Nanobody replacements at the surface of PRELID2

The target is human PRELI domain-containing protein 2 (PRELID2). Its site is a face of beta strands and adjoining loops, where charged side chains lie among hydrophobic ones.

Target sequence: MGVSVDVHQVYKYPFEQVVASFLRKYPNPMDKNVISVKIMEEKRDESTGVIYRKRIAICQNVVPEILRKSLSTLVILCWKKVSILKVPNIQLEEESWLNPRERNMAIRSHCLTWTQYASMKEESVFRESMENPNWTEFIQRGRISITGVGFLNCVLETFASTFLRQGAQKGIRIMEMLLKEQCGAPLAE

Starting nanobody (VHH) sequence: EVQLVESGGGLVQPGGSLRLSCAASGFTFSSYNMYWVRQAPGKGLEWVSEISYSGSSTKYPDSVKGRFTISRDNAKNTLYLQMNSLRPEDTAVYYCARETPEYWFALLEGSEPYFDPRGQGTLVTVSS

This is the structural model for those sequences.
Amino acid sequence: MGVSVDVHQVYKYPFEQVVASFLRKYPNPMDKNVISVKIMEEKRDESTGVIYRKRIAICQNVVPEILRKSLSTLVILCWKKVSILKVPNIQLEEESWLNPRERNMAIRSHCLTWTQYASMKEESVFRESMENPNWTEFIQRGRISITGVGFLNCVLETFASTFLRQGAQKGIRIMEMLLKEQCGAPLAE
Amino acid sequence: EVQLVESGGGLVQPGGSLRLSCAASGFTFSSYNMYWVRQAPGKGLEWVSEISYSGSSTKYPDSVKGRFTISRDNAKNTLYLQMNSLRPEDTAVYYCARETPEYWFALLEGSEPYFDPRGQGTLVTVSS
Repeated sequence: MGVSVDVHQVYKYPFEQVVASFLRKYPNPMDKNVISVKIMEEKRDESTGVIYRKRIAICQNVVPEILRKSLSTLVILCWKKVSILKVPNIQLEEESWLNPRERNMAIRSHCLTWTQYASMKEESVFRESMENPNWTEFIQRGRISITGVGFLNCVLETFASTFLRQGAQKGIRIMEMLLKEQCGAPLAE
Repeated sequence: EVQLVESGGGLVQPGGSLRLSCAASGFTFSSYNMYWVRQAPGKGLEWVSEISYSGSSTKYPDSVKGRFTISRDNAKNTLYLQMNSLRPEDTAVYYCARETPEYWFALLEGSEPYFDPRGQGTLVTVSS
């Protein structure tokens, strides 16, 4: 069934500020792996005010470098056996539903690269905090399932879950930097 | 692996009280908003309470407001539901659940709210 990684973060900024920073997150000088982002579709539901957006991101494929730098012989053998992991770039599809009236935003992304060997999906939500209306809660669930490498599927899934968690932490650090830069100090409790 | 283990259910007369517990493991309990939901015989899941990650904010539907109290002890990774003035219509299997992104996607798709109960639940029967 694969592995999943769950993340929760509270940003001590109002929803509108957090969303504005998120929408400017890419391209970002602090994340050189994202090469380009293109808006493919944008629609507004007049009755609800919900704004749907589909974006395609092209990112540098850092998986071969991460696998090659591993000291584990098993991980290195996985790298040598899975040539499709060596493509220079990967494509990610992101869909978002922004609801300004209810002050929430749902985001679904998945990898368009490697689909015959792996499913890599991510679902995220920003919403007004239950504890403070001037704060925003972020919840995220990433899922990876790998089927194309036989007995090494579980090893690669375990390694990938660590990578997903580290990537989520990097994303949080970028968001906090953007919020501080654009909006000042976090709001107190 | 996320685990939620409910306990404290039983048979009680109308007007009685019960306290339910939910022991959580496999995740950082203190980071997540939590719910109690229930399933009456032959019915779907019904939300009965919500509590924020620190415990500072709670919400209830009108059907249980004033009778049920949700609480949490983050040091013990435990969620509680104090149920007072129980009525026969409160008879159900009670589950605890953690907030997940799927709740929001279900709402966007026009589906019923999604809750992720992971435990066996605990049966509460209110009967004379």

In the starting complex, the binder's CDR1 loop lies by target His8, and CDR2 meets target Met130 and Glu131. CDR3 stretches across the strands, from target Asp6 and Arg141 to Trp97. Numbering is sequential along each chain and follows no antibody scheme.

Structures and outcomes alike are computational: a prediction, not an assay, decides each ranking. Each mutant is built on and compared with the working design, meaning the best one so far.

1. What does p.Ser56Tyr + p.Asp116Trp do to the starting design? Prediction: It ranks worse and is set aside. In CDR2, binder Ser56 hydrogen-bonds to target Glu131, whereas tyrosine only rests against it. In CDR3, Trp116 merely grazes target Arg141 and Arg143, much as aspartate grazes Arg141. Losing a short hydrogen-bond donor or an acid near arginines could be the cost, but the two are not separated.

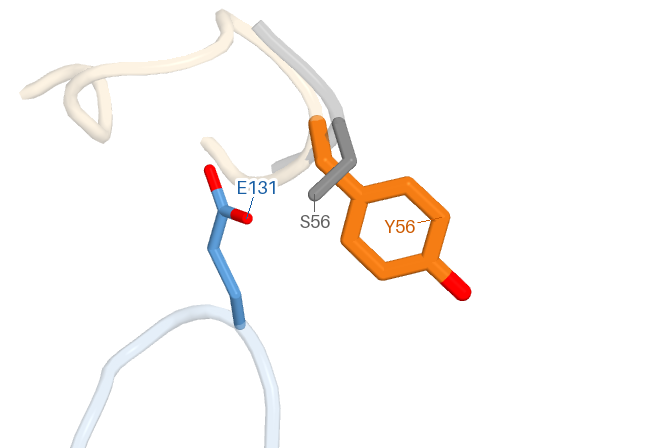
The p.Ser56Tyr replacement beside target Glu131, with the old side chain gray, the new one orange and the target blue. These views use one predicted model apiece and draw its polar contacts as dashes; the description keeps to bonds found in a majority of the models.

2. How does p.Ser111Thr + p.Pro117Glu fare? Prediction: This mutant ranks better and becomes the working design. Both positions lie in CDR3, where neither serine nor threonine at 111 keeps hold of the target. Binder Pro117 has no lasting contact either, but Glu117 forms a salt bridge with target Arg141, despite approaching the similarly charged target Asp6. Binder Asp116 also gains a bridge to target Arg143, and binder Glu50 to target Arg127. Added negative charge plausibly suits this basic patch, although the replacements are tested only together.

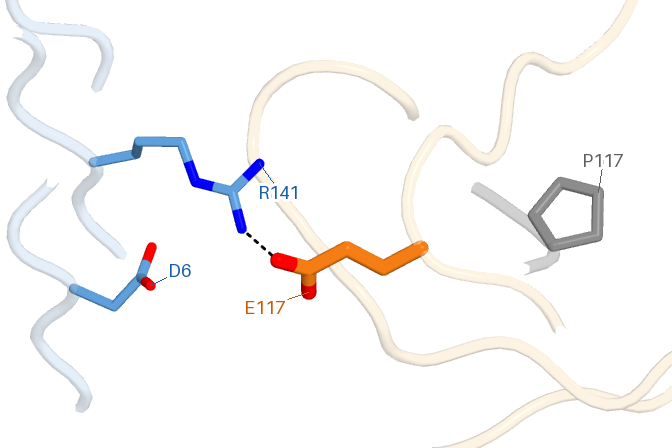
The p.Pro117Glu replacement with target Asp6 and Arg141, the old binder laid onto the new pose.

3. What follows from p.Tyr32Trp alone? Prediction: The ranking is about the same, so the working design keeps tyrosine. In CDR1, binder Tyr32 lies against target His8, while the larger tryptophan ring also covers target Asp6, Val7 and Ile139. There is room for a broader aromatic group, but the added contact brings no clear gain here.

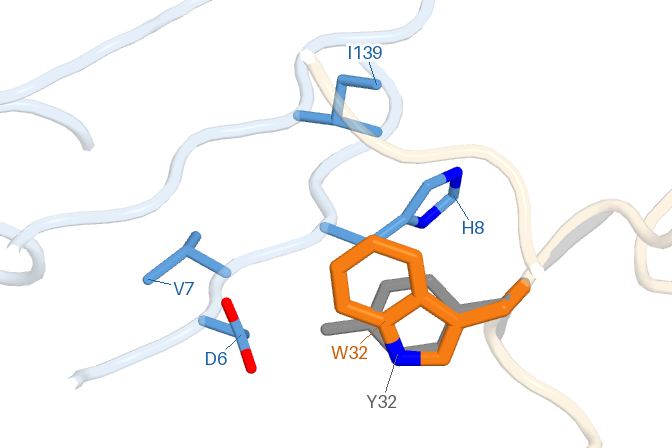
The p.Tyr32Trp replacement among target Asp6, Val7, His8 and Ile139.

4. Where does p.Thr111Ser + p.Tyr114Thr + p.Phe115Trp place? Prediction: It comes out roughly level and is not adopted. None of these CDR3 positions engages the target consistently, before or after. The salt bridge from binder Asp116 to target Arg143 disappears without an evident penalty, suggesting that this particular pairing is dispensable.

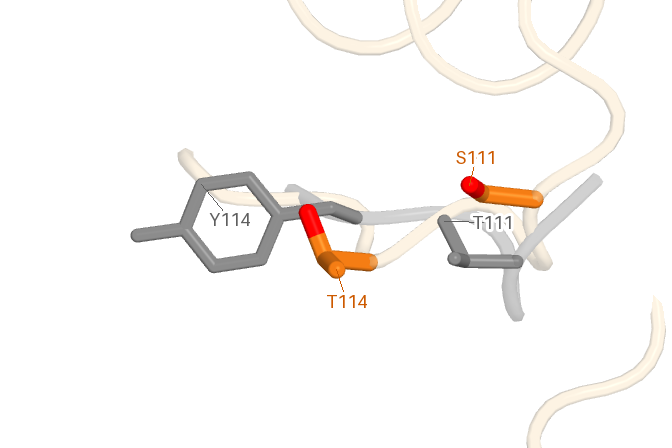
The p.Thr111Ser and p.Tyr114Thr replacements, with no target residue near enough to draw.

5. What happens with p.Thr111Ser + p.Tyr114Glu + p.Glu117Tyr? Prediction: The ranking hardly moves, and the working design stands. Binder positions 111 and 114 still have no stable partner. Tyr117 gives up the glutamate's salt bridge to target Arg141, but also removes a negative charge from beside target Asp6. These effects may offset each other, which cautions against crediting that bridge alone for mutant 2.

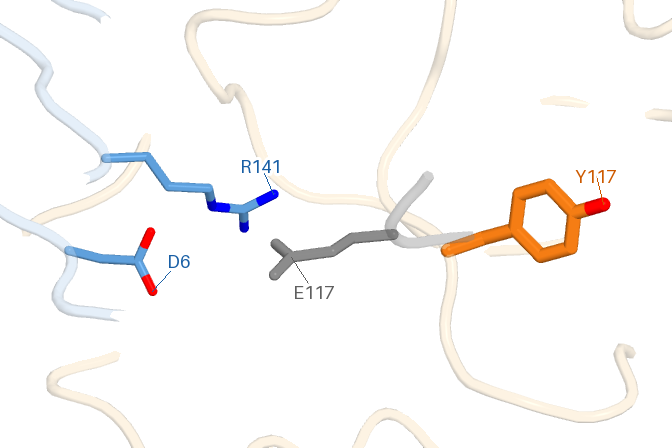
The p.Glu117Tyr replacement with target Asp6 and Arg141.

6. How does p.Leu108Tyr + p.Asp116Gln compare? Prediction: It ranks far worse and is dropped. In the working design's CDR3, Leu108 leans on target Trp97, and Asp116 pairs with target Arg141 and Arg143. The mutant cannot be placed reliably on the target, so its contacts are unknown. Enlarging a hydrophobic side chain while neutralizing an acid may unsettle the loop, but neither replacement can be blamed individually.

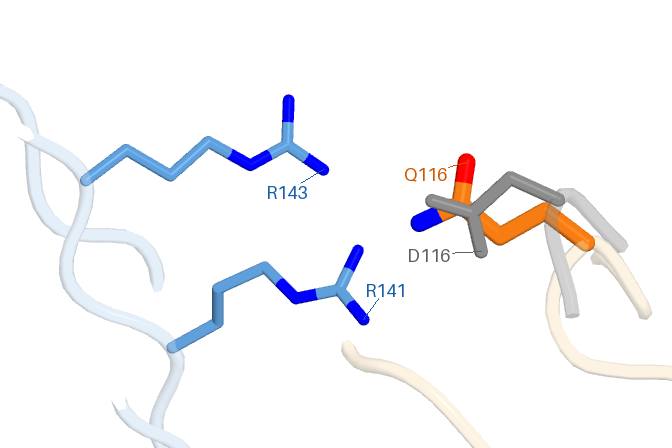
The p.Asp116Gln replacement with target Arg141 and Arg143.

7. What comes of p.Tyr32Trp + p.Phe115Trp? Prediction: The pair ranks better, and both replacements are carried forward. Binder Trp32 again extends beyond target His8 to Asp6, Val7 and Ile139, and binder Thr100 regains contact with target Arg141. Neither ring at binder position 115 makes a persistent contact. Since Trp32 alone is neutral in mutant 3, as is the combination containing Trp115 in mutant 4, the gain seems to need both. Trp115 might help shape CDR3, though the contacts do not establish its role.

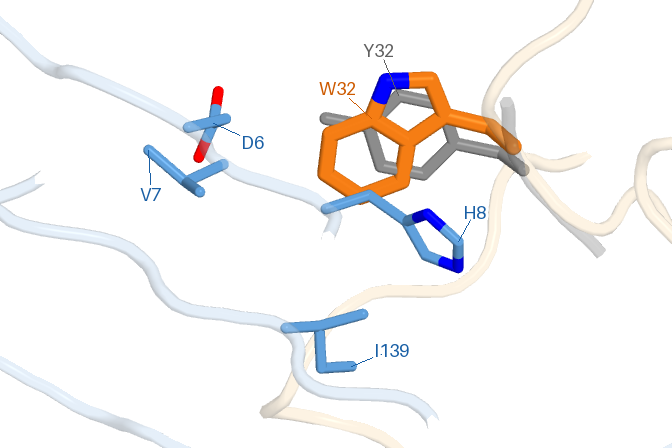
The p.Tyr32Trp replacement against target Asp6, Val7, His8 and Ile139.

8. What does p.Leu108Tyr do by itself? Prediction: It ranks about the same, and leucine stays. Where binder Leu108 touches only target Trp97, tyrosine also reaches target Val50, Asn99 and Ala106 and hydrogen-bonds to target Asn104. Meanwhile, binder Ser57 loses its hold on target Met130, perhaps cancelling the benefit. Tyrosine is tolerated in this background, so it is unlikely to explain mutant 6 unaided.

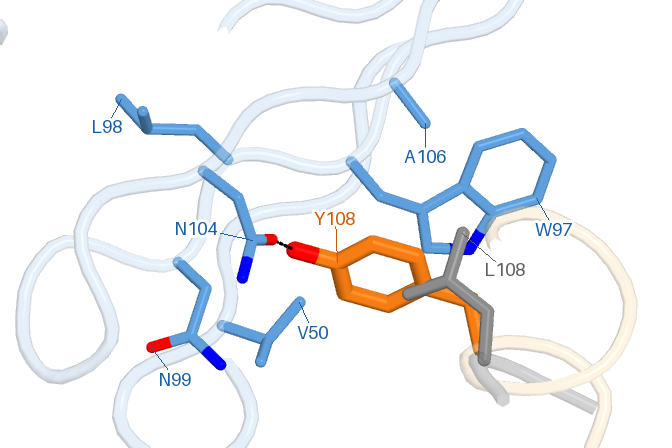
The p.Leu108Tyr replacement among target Val50, Trp97, Leu98, Asn99, Asn104 and Ala106.

9. Where does p.Trp32Leu + p.Leu108Pro land? Prediction: This mutant ranks far worse, and neither replacement is kept. No dependable arrangement of the complex emerges, so only the old contacts offer clues. Leucine lacks the broad ring that binder Trp32 spreads over target Asp6, Val7, His8 and Ile139. Proline restricts the backbone and could distort CDR3 where Leu108 meets target Trp97. Either change, or both, may be responsible.

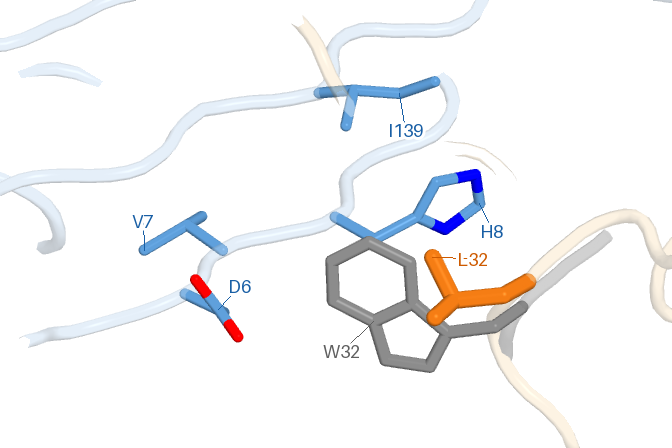
The p.Trp32Leu replacement with target Asp6, Val7, His8 and Ile139.

10. How does p.Leu108Tyr + p.Tyr114Thr fare? Prediction: It ranks slightly better and takes over as the working design. Binder Tyr108 keeps leucine's contact with target Trp97 and adds target Val50, Asn99 and Ala106. It hydrogen-bonds to target Asn104 and now also to the backbone of target Asn99 and Asn104, as suits a ring with a polar tip. Binder Ser57 keeps its contacts this time, and binder Glu50 recovers a bridge to target Arg127 that was lost in mutant 7. Thr114 is the only difference from mutant 8, yet like the tyrosine it replaces it has no regular target partner, so its small effect is presumably indirect.

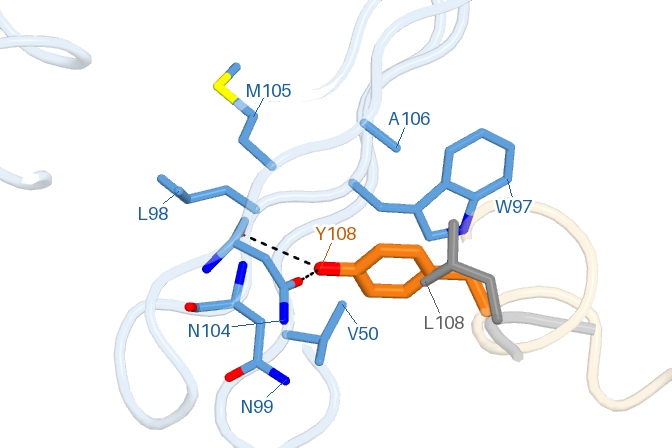
The p.Leu108Tyr replacement with target Val50, Trp97, Leu98, Asn99, Asn104, Met105 and Ala106.

11. What is the effect of p.Tyr35Trp + p.Arg98Lys + p.Thr111Lys? Prediction: The ranking is essentially unchanged, and the working design remains. Binder positions 35, in CDR1, and 111 make no sustained target contact in either form. At the base of CDR3, Lys98 preserves arginine's salt bridge to target Asp6 while losing its close packing there, and it stays near the like-charged target Arg141. Charge may matter more than exact shape at this position.

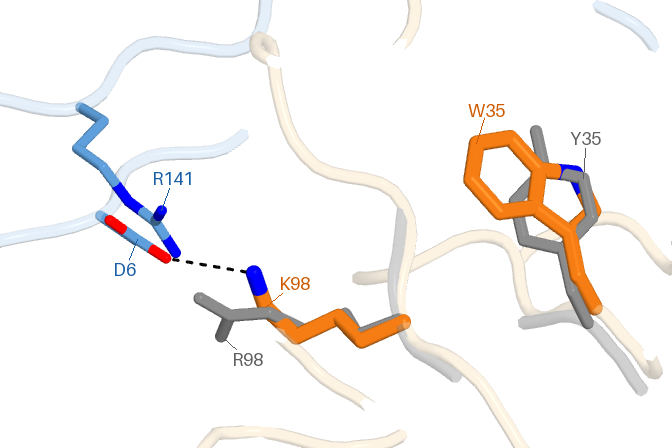
The p.Arg98Lys and p.Tyr35Trp replacements, with target Asp6 and Arg141.

12. What happens with p.Tyr53Lys? Prediction: The mutant ranks worse, so tyrosine is retained. In CDR2, binder Tyr53 nestles against target His8, Val10, Glu131 and Glu137. Lysine keeps the Val10 contact and makes a backbone hydrogen bond to Glu131, but forms no salt bridge with either glutamate. Binder Trp32 also parts from target Ile139. The ring apparently fills this spot in a way that a flexible, positively charged chain cannot, even with acids nearby.

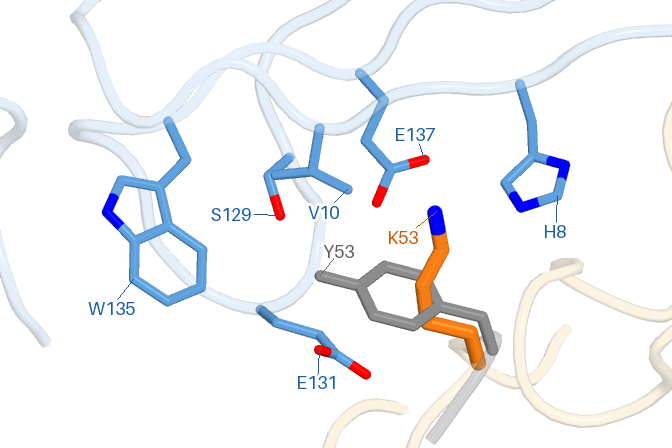
The p.Tyr53Lys replacement among target His8, Val10, Ser129, Glu131, Trp135 and Glu137.

13. How does p.Arg98Lys + p.Thr111Arg compare? Prediction: It roughly ties with the working design and is not taken up. Binder Lys98 again maintains the salt bridge to target Asp6. Unlike threonine, binder Arg111 comes near target Arg108, but these like charges carry no apparent cost, possibly because long side chains can shift to limit repulsion.

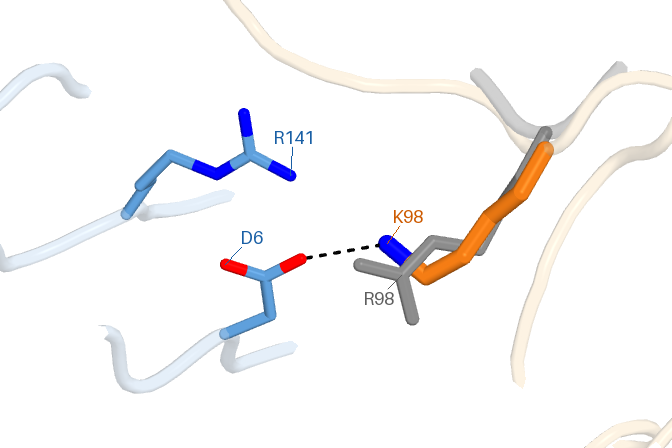
The p.Arg98Lys replacement beside target Asp6 and Arg141.

14. What results from p.Thr111Lys + p.Asp116Gln? Prediction: The two designs rank about equally, leaving the working design in place. Binder Lys111, like threonine, finds no stable partner. Binder Gln116 trades aspartate's salt bridge with target Arg141 for a hydrogen bond to the same residue. A neutral polar group seems sufficient here. This mutant contains both Tyr108 and Gln116, the pair that ranks far worse in mutant 6, so the surrounding sequence appears to matter in a way the contacts do not explain.

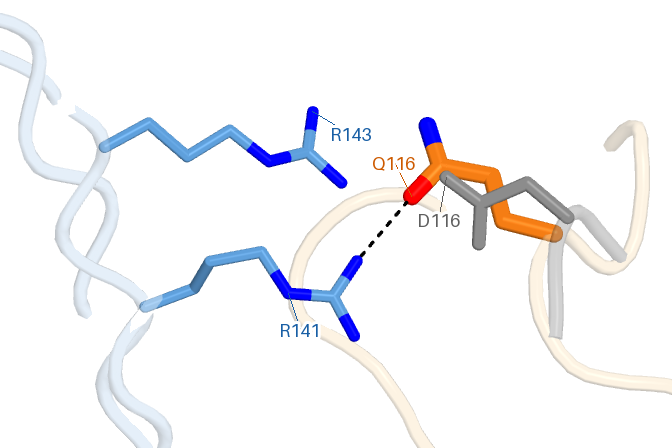
The p.Asp116Gln replacement beside target Arg141 and Arg143.

The best design overall is mutant 10, which ranks far better than the start and has a confidently predicted interface. It carries p.Tyr32Trp + p.Leu108Tyr + p.Ser111Thr + p.Tyr114Thr + p.Phe115Trp + p.Pro117Glu.

Final sequence: EVQLVESGGGLVQPGGSLRLSCAASGFTFSSWNMYWVRQAPGKGLEWVSEISYSGSSTKYPDSVKGRFTISRDNAKNTLYLQMNSLRPEDTAVYYCARETPEYWFALYEGTEPTWDERGQGTLVTVSS

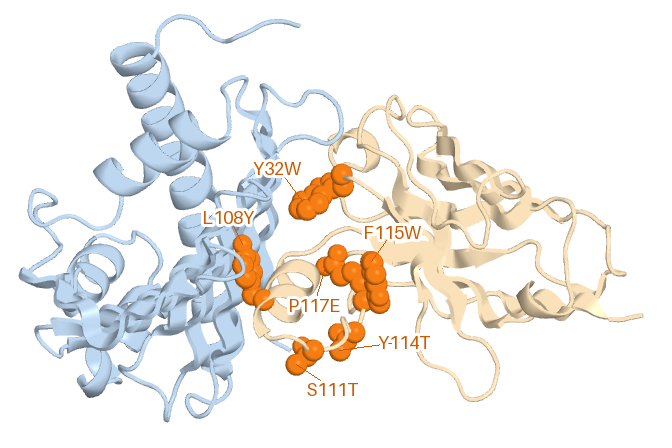
The whole final complex, with the target pale blue, the binder pale orange and side chains that differ from the start as orange spheres.

What does PRELID2 want from a binder? The predictions favor aromatic side chains at binder positions 32 and 53, covering the area around target His8, with Trp32 accompanied by Trp115. Against target Trp97, binder position 108 accepts leucine or tyrosine, with a slight edge for tyrosine when Thr114 is present. Binder Pro101, Trp104 and Phe105 lie across the strands, and the CDR2 serines hydrogen-bond to the target's Met130 and Glu131 loop, although of these only Ser56 is ever varied.

Among charged positions, the favored design sets binder Asp116 and Glu117 against target Arg141, though either acid can be given up in some backgrounds. Arginine or lysine serves at binder position 98, opposite target Asp6, while binder position 111 tolerates varied polar side chains.

In the binder, the predictions disfavor lysine in place of Tyr53, the bulky pair Tyr56 and Trp116, and especially Leu32 with Pro108. Pairing binder Tyr108 with Gln116 is risky depending on the background. Overall, the predictions favor aromatic coverage supported by polar and charge pairing, judged in combination, since extra contacts alone do not reliably improve the ranking.